The starting design is a 117-residue nanobody set against a glutathione-specific gamma-glutamylcyclotransferase from Rhodospirillales. All structures and outcomes here come from computer prediction, so real binding may differ.

The target: MTADAIGDASDFWVFGYGSLMWDPCFTVAESSWGIVRGYHRALCILSVRNRGTWEQPGLALGLERGGSCRGRIFRIPPDAVATARAALWAREMPNEAYVPRLLSVRLDDGRRLPALVFVARPGHPQHVSHLPPSAAAIMVAEGRGQYGTALDYLRNVVAHLDGFGIADGPLHRILSLAEAIAGDAATG

The starting nanobody, numbered sequentially along the chain: QVQLAESGGGLVQPGGSLRLSCSASGGIDWFLFQGWYRQAPGKQRELVASIINVTRDVTNYADSVKGRFTISRDNVEKRVYLEMNNLKPEDTAVYYCNARVGFRDYWGQGTQVTVSS

Predicted complex (target, then binder):
């Protein structure tokens, strides 16, 4: 028996900045709100399967370097960690467009904890930075994949962020532009 | 009215090379998606190579042409190219240029590529 066997069974935390915030794929022992510094939320991942195709790409959320990101942090019970890890990898890693990172999260209650975060992989073919809002809006308005449209995806993202009280002006701007594009196509 | 025009097709021996060019006229000079499709007799049209014109060009290729074909774009000349190397008889098809922005989808008339000894 090692002298290091003291302790805290509550050590696996996951930070969500997108759909994990309302649709975690794992058992949750505890949740809170927090901030990751050094990364911001953006529509920076080409969706070429779930919400688009290579011929008609959509967009999905990723985390890019710079700024900060408010999101939801989850503690996973020790006996569910293996299952949660498998589910997260199946959900987030098939195209390797994300990199799993352990990042410090400052929780609203004052704690600072390391958490697993899936950030955008720099240089990946699906990673696109600094899209002009007009280009992003076209991709959102047009993208359709196996889980539906990129427009419905962004509507759902913005609705949940608003419901959580998380401000994200750039996503709102892209949504407004994409709604206008989709509205024009429907009347034409 | 936007029109796309392909050039550079022809007859070539196996192992040879061709360069296809696509130009656009009619007042639109930026497209989100530009691509080359091909259609052999009796087969469905298939995507061969594409560029998504974002902050950097993002390219994609059909498995059958990876390493042999290269798509590129010239923003000054407003042209898209398909460089085809090490051509094989199975590359024989009519090649079509495609460009998209918004819900607008434009096609060229096609250019024949024939690879035969």
């Amino acid at each position: 028996m090692t002298a290091d066997a003291i302790g805290d069974a509550s050590d696996f935390w996951v930070f969500g900045y997108g759909s994990l915030m309302w649709d975690p794929c794992f058992t949750v022992a505890e949740s809170s709100w927090g901030i990751v510094r050094g990364y911001h939320r953006a529509l920076c991942i080409l969706s070429v399967r779930n919400r688009g195709t290579w011929e008609q790409p959509g967009l999905a959320l990723g985390l890019e370097r710079g700024g900060s990101c408010r999101g939801r942090i989850f503690r996973i019970p020790p006996d569910a960690v293996a299952t949660a890890r498998a589910a997260l990898w199946a959900r987030e890693m098939p195209n390797e467009a994300y990199v799993p990172r352990l990042l410090s999260v400052r929780l609203d209650d004052g704690r600072r904890l390391p958490a697993l975060v899936f950030v955008a992989r720099p240089g990946h073919p699906q990673h696109v930075s600094h899209l002009p809002p007009s280009a992003a809006a076209i991709m959102v308005a047009e993208g359709r994949g196996q889980y539906g449209t990129a427009l419905d995806y962004l509507r759902n993202v913005v609705a949940h962020l608003d419901g959580f009280g998380i401000a994200d002006g750039p996503l709102h701007r892209i949504l407004s532009l994409a709604e206008a594009i989709a509205g024009d196509a429907a009347t034409g | 009215q936007v029109q796309l025009a392909e050039s550079g097709g022809g007859l070539v021996q196996p192992g040879g090379s061709l360069r296809l060019s696509c130009s656009a006229s009619g007042g639109i000079d930026w497209f989100l998606f530009q691509g080359w499709y091909r259609q052999a007799p009796g087969k469905q049209r298939e995507l061969v190579a594409s560029i998504i014109n974002v902050t950097r060009d993002v390219t994609n290729y059909a498995d059958s042409v990876k390493g042999r074909f290269t798509i590129s774009r010239d923003n000054v000349e407003k042209r898209v190219y398909l460089e085809m190397n090490n051509l094989k008889p199975e590359d024989t098809a009519v090649y079509y240029c495609n460009a998209r922005v918004g819900f607008r989808d434009y096609w060229g008339q096609g250019t024949q590529v024939t690879v035969s000894s």

In CDR1, W30 and L32 lie against the target helix carrying I138, while F33 meets the target's loop residues W54 and E55. CDR2 gathers around the target's W54 through I52 and V58, and follows the target's H124 to L131 loop with V54, T55 and R56. Framework residues L47 and N60 touch the target's E55 and W54, respectively. In CDR3, the backbones of G102 and F103 hydrogen-bond to the target's E142, and the F103 ring rests on helical surface. Each new design is compared with the parent, meaning the best design so far.

## Design 1: G102L

The swap G102L in CDR3 has a strongly positive predicted effect. Glycine offered only a backbone hydrogen bond to the target's E142. Leucine keeps that bond and adds a side chain against the target's I138, while the binder's T55 picks up contact with the target's L131. The gain plausibly comes from covering a hydrophobic spot on the helix without giving up the polar anchor. This design becomes the parent.

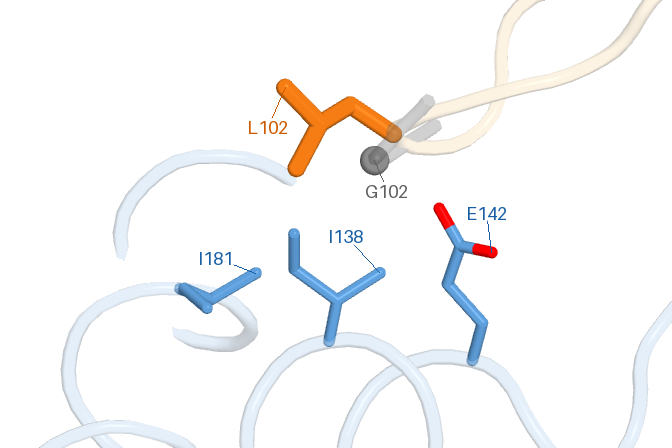
G102L near the target's I138, E142 and I181, with the old side chain gray, the new one orange and target residues blue. In every panel, a dashed line is a polar contact in that particular model; a bond that most other predictions lack is treated as absent in the text.

## Design 2: L32F, R56E, L102F

With L32F in CDR1, R56E in CDR2 and L102F in CDR3, the design ranks far worse, and the model cannot place it reliably. In the parent, L32 touches the target's P57 and M139, and R56 hydrogen-bonds to the backbone of the target's H124, P125 and H127. Glutamate cannot donate such bonds, and the phenylalanines may crowd spaces that suit leucine, but no swap can be blamed individually.

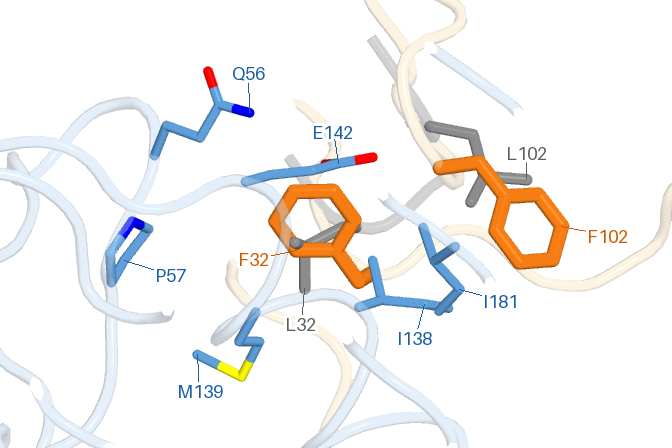
L102F and L32F with the target's P57, I138, M139 and E142.

## Design 3: T59P

T59P, in CDR2, underperforms the parent in silico. Threonine and proline both merely graze the target's W54, so contacts do not explain the drop. Proline may strain the backbone between the binder's V58 and N60, which both lean on that tryptophan.

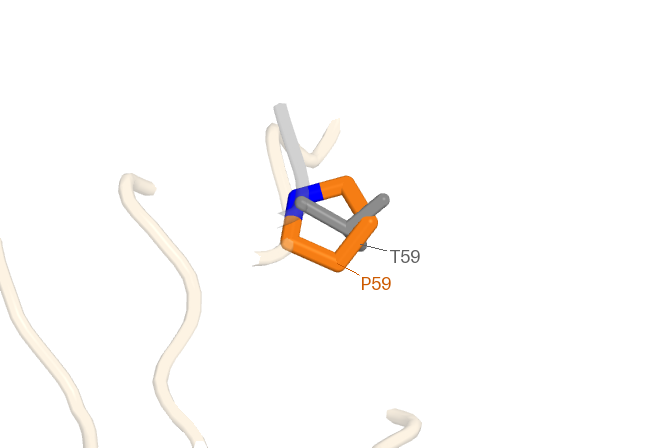
T59P, with no target residue near enough to draw.

## Design 4: R100L

Putting R100L into CDR3 is expected to reduce affinity sharply. The parent's arginine lies against the target's E55, whereas the leucine version has no dependable docking position. A long, positive side chain probably suits this acidic neighbor better than a shorter, purely hydrophobic one.

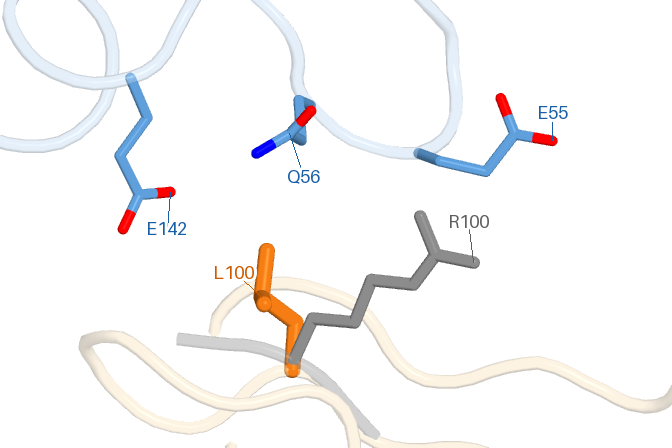
R100L laid onto the earlier design's pose, with the target's E55, Q56 and E142.

## Design 5: F33W, L102F, F103Y

The predicted effect of F33W in CDR1, together with L102F and F103Y in CDR3, is strongly negative. The parent's F33 sits against the target's W54 and E55, and its L102 and F103 flank the target's E142. All three replacements are larger, and the model no longer settles on a complex. Crowding is a reasonable guess, though its source is unresolved.

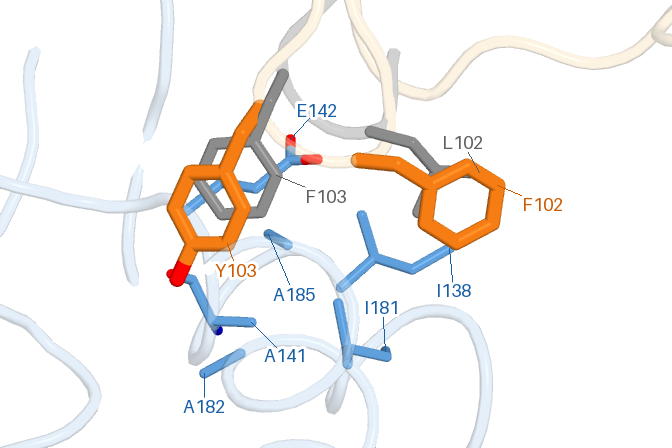
F103Y and L102F with the target's I138, A141, E142, I181 and A185.

## Design 6: T55N, L102F, F103L

Combining T55N in CDR2 with L102F and F103L in CDR3 gives a design that ranks far below the parent, with its placement uncertain. The parent's T55 hydrogen-bonds to the target's S129 backbone and touches the target's L131. Asparagine can also hydrogen-bond, but has a different reach and lacks threonine's methyl group. The CDR3 swaps, meanwhile, move the aromatic ring one position along, so either region could be responsible.

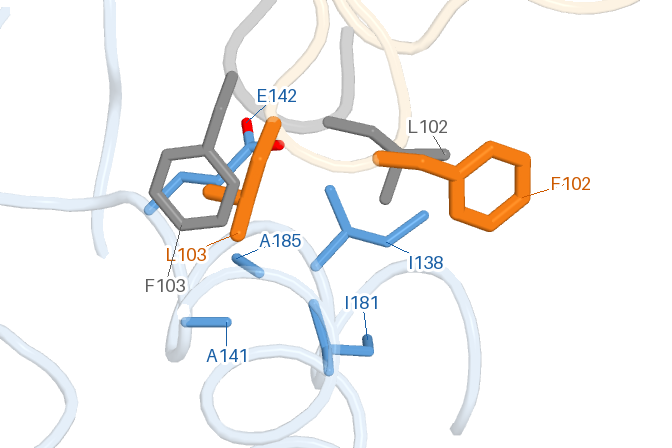
F103L and L102F with the target's I138, A141, E142, I181 and A185.

## Design 7: Q34M, R100K, D105S

Q34M at the end of CDR1, with R100K and D105S in CDR3, outperforms the parent in silico. Binder positions 34 and 105 make no consistent target contact before or after. Lysine keeps the positive charge at 100, yet only brushes the target's E55, where arginine lay against it. The contacts therefore do not explain the gain, which might come from loop shape or from losing the aspartate's negative charge. All three swaps join L102 in the new parent.

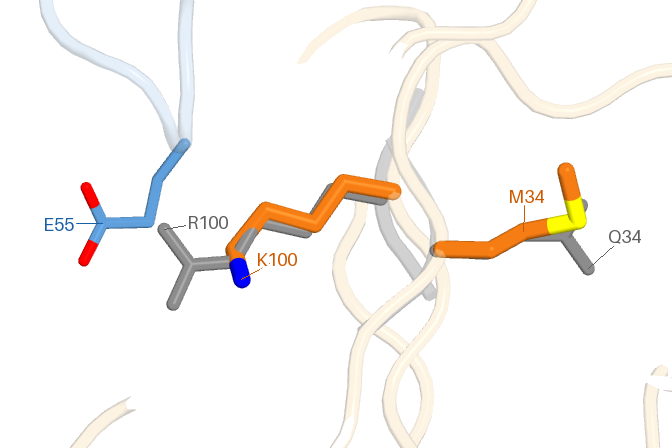
R100K and Q34M with the target's E55.

## Design 8: L102I

L102I in CDR3 is expected to reduce affinity greatly. Leucine covers the target's I138 while its backbone bonds to the target's E142, but with isoleucine no trustworthy pose emerges. The two are isomers, which points to shape as the cause. Isoleucine branches right beside the backbone, and may disturb a geometry that both glycine and leucine allow.

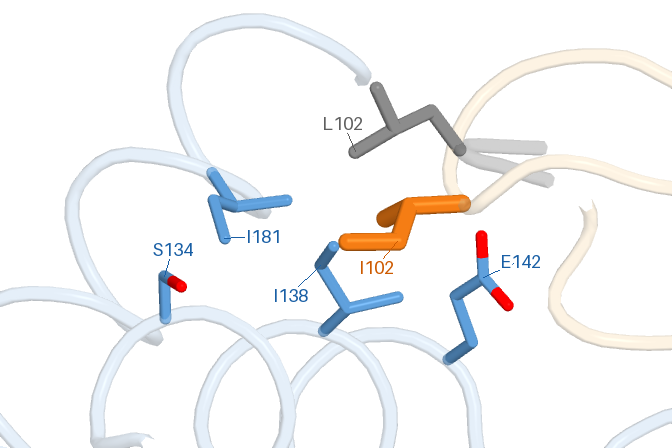
L102I laid onto the earlier design's pose, with the target's S134, I138, E142 and I181.

## Design 9: I52S, T55N, F103L

This design carries I52S and T55N in CDR2 plus F103L in CDR3, and it underperforms by a wide margin. The parent's I52 nestles against the target's W54 and P57, nonpolar rings that a small, polar serine would cover poorly. The other swaps alter the residues facing the target's S129 and its A141 and A185. With no reliable complex to inspect, their separate costs are unknown.

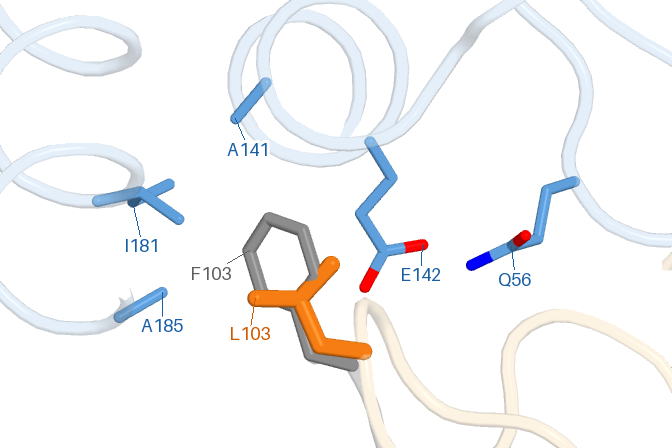
F103L laid onto the earlier design's pose, with the target's A141, E142, I181 and A185.

## Design 10: I52T, V54P, R56K

Making I52T, V54P and R56K together in CDR2 has a large negative predicted effect and leaves the docking in doubt. The parent's V54 tucks against the target's V128, L131 and M139, and proline could bend the loop away from them. Threonine offers less hydrophobic surface than isoleucine. Lysine retains arginine's charge but lacks its broad, flat group of hydrogen-bond donors. Any of these could contribute.

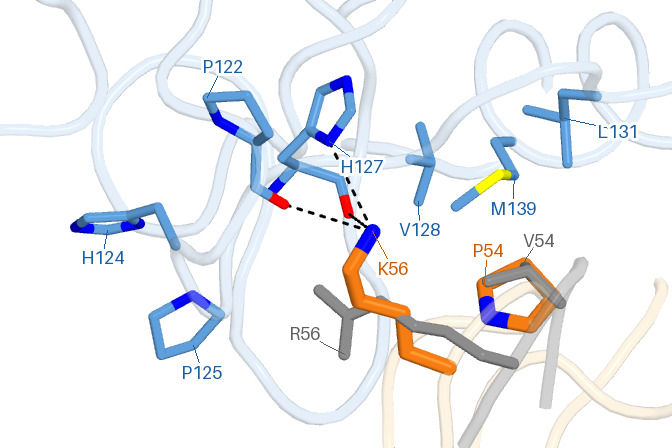
R56K and V54P with the target's H124, P125, H127, V128, L131 and M139.

## Design 11: V54Y

On its own, V54Y in CDR2 ranks far worse than the parent. Valine fits among the target's V128, L131 and M139, while the tyrosine variant finds no convincing position on the target. This hydrophobic nook seems to need a compact side chain, with too little room for a phenol ring.

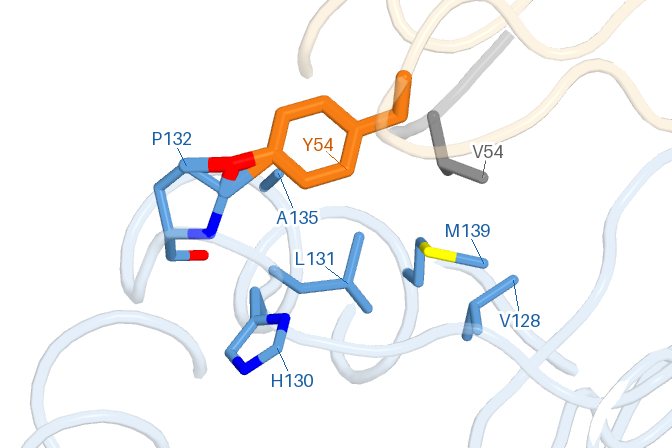
V54Y with the target's V128, H130, L131, P132 and M139.

## Design 12: F103M

A large drop in affinity is expected from F103M in CDR3. Methionine keeps the backbone hydrogen bond and the contact with the target's E142, but loses phenylalanine's contacts with the target's A141 and A185. Those small alanines likely leave a shallow surface that a flat ring covers better than a thin, flexible chain.

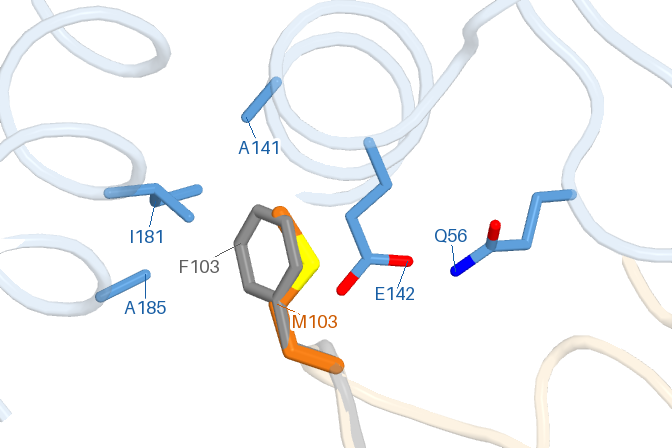
F103M with the target's A141, E142, I181 and A185.

## Design 13: V58L, V101Y, F103I

V58L in CDR2, joined by V101Y and F103I in CDR3, underperforms badly in silico and cannot be positioned with confidence. The parent's V58 touches the target's L46 and W54, while its V101 only skims the target's E142. Both gain bulk here, and position 103 loses its ring. That loss fits the methionine result, but is not isolated in this design.

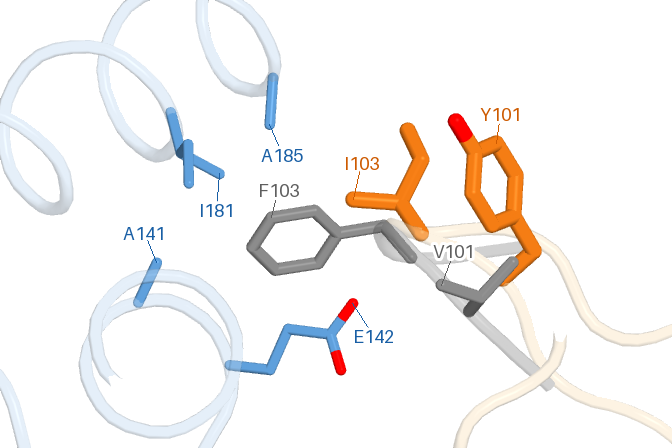
F103I and V101Y laid onto the earlier design's pose, with the target's A141, E142, I181 and A185.

## Design 14: V54G, T55S, K100T

Swapping in V54G and T55S in CDR2 and K100T in CDR3 yields a much worse rank and no dependable pose. Glycine would vacate the nook by the target's V128 and M139, serine drops a methyl group near the target's L131, and threonine removes the positive charge near the target's E55. These possible costs cannot be separated.

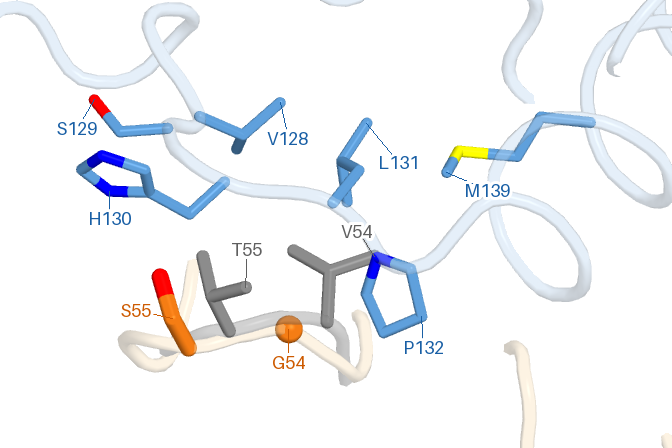
T55S and V54G laid onto the earlier design's pose, with the target's V128, S129, L131 and M139.

## Design 15: F33S

For F33S in CDR1, the predicted effect is strongly negative. Phenylalanine lies against the target's W54 and E55, and with serine the model loses confidence in the complex. The ring probably supplies nonpolar coverage of that tryptophan which a small hydroxyl side chain cannot replace.

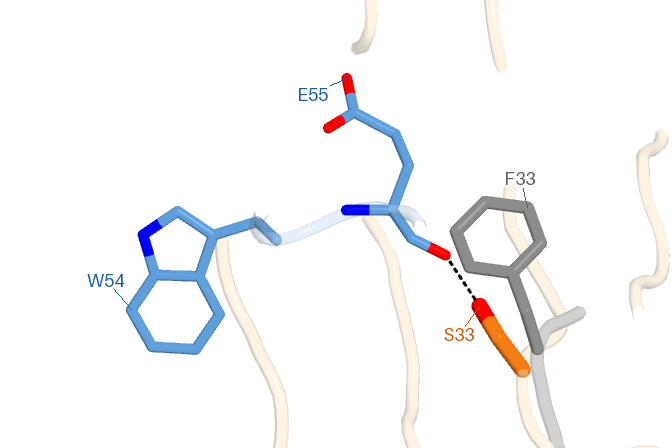
F33S with the target's W54 and E55.

## Design 16: F31P, K100R, S105D

F31P in CDR1, with the CDR3 reversions K100R and S105D, ranks far worse. Arginine regains close contact with the target's E55 and hydrogen-bonds to its backbone, while binder positions 31 and 105 still have no stable target contact. Nearby, however, the binder's W30, L32 and F33 lose touch with the target's I138, P57 and W54, respectively. Proline may be reshaping CDR1, although the reversions could also contribute. An added hydrogen bond does not guarantee a better interface overall.

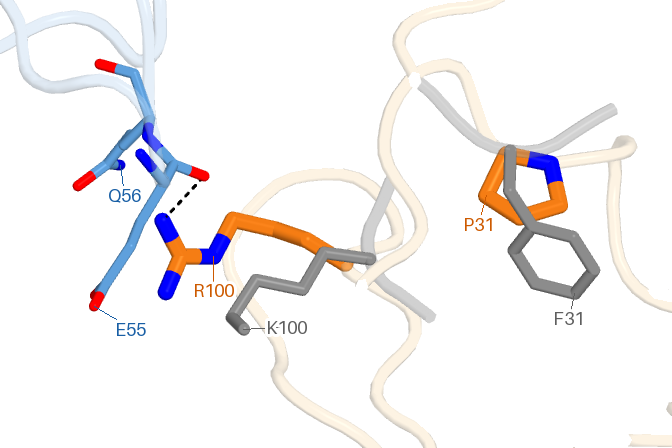
K100R and F31P with the target's E55 and Q56.

## What the predictions favor

The best overall is design 7, carrying Q34M, R100K, G102L and D105S. It ranks far better than the start, and its modelled interface is confident.

Its sequence: QVQLAESGGGLVQPGGSLRLSCSASGGIDWFLFMGWYRQAPGKQRELVASIINVTRDVTNYADSVKGRFTISRDNVEKRVYLEMNNLKPEDTAVYYCNAKVLFRSYWGQGTQVTVSS

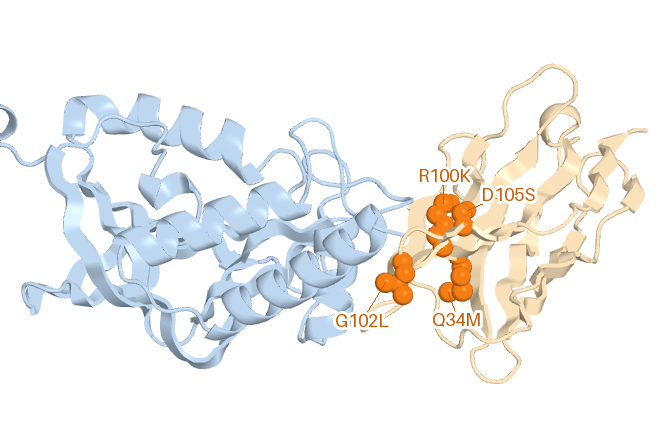
The final complex, with the target pale blue, the binder pale orange and side chains that differ from the start as orange spheres.

On the target's helices, the predictions favor leucine at binder position 102 against I138 and phenylalanine at 103 over A141 and A185, with both backbones bonded to E142. Around the target's W54 and E55, they favor an aromatic F33 and a positive side chain at binder position 100. The binder's W30, L32, I52 and V58 add hydrophobic coverage, though none was tested alone.

Along the target's H124 to L131 loop, the preference is for a compact hydrophobic residue at binder position 54. The binder's T55 and R56 supply hydrogen bonds to that loop's backbone, and were changed only in combinations.

The single swaps to avoid in the binder are isoleucine at 102, methionine at 103, tyrosine at 54, serine at 33, leucine at 100 and proline at 59. Proline at 31 is also suspect. In these predictions, the target asks for side chains of the right shape, and even a chemically similar replacement can be costly.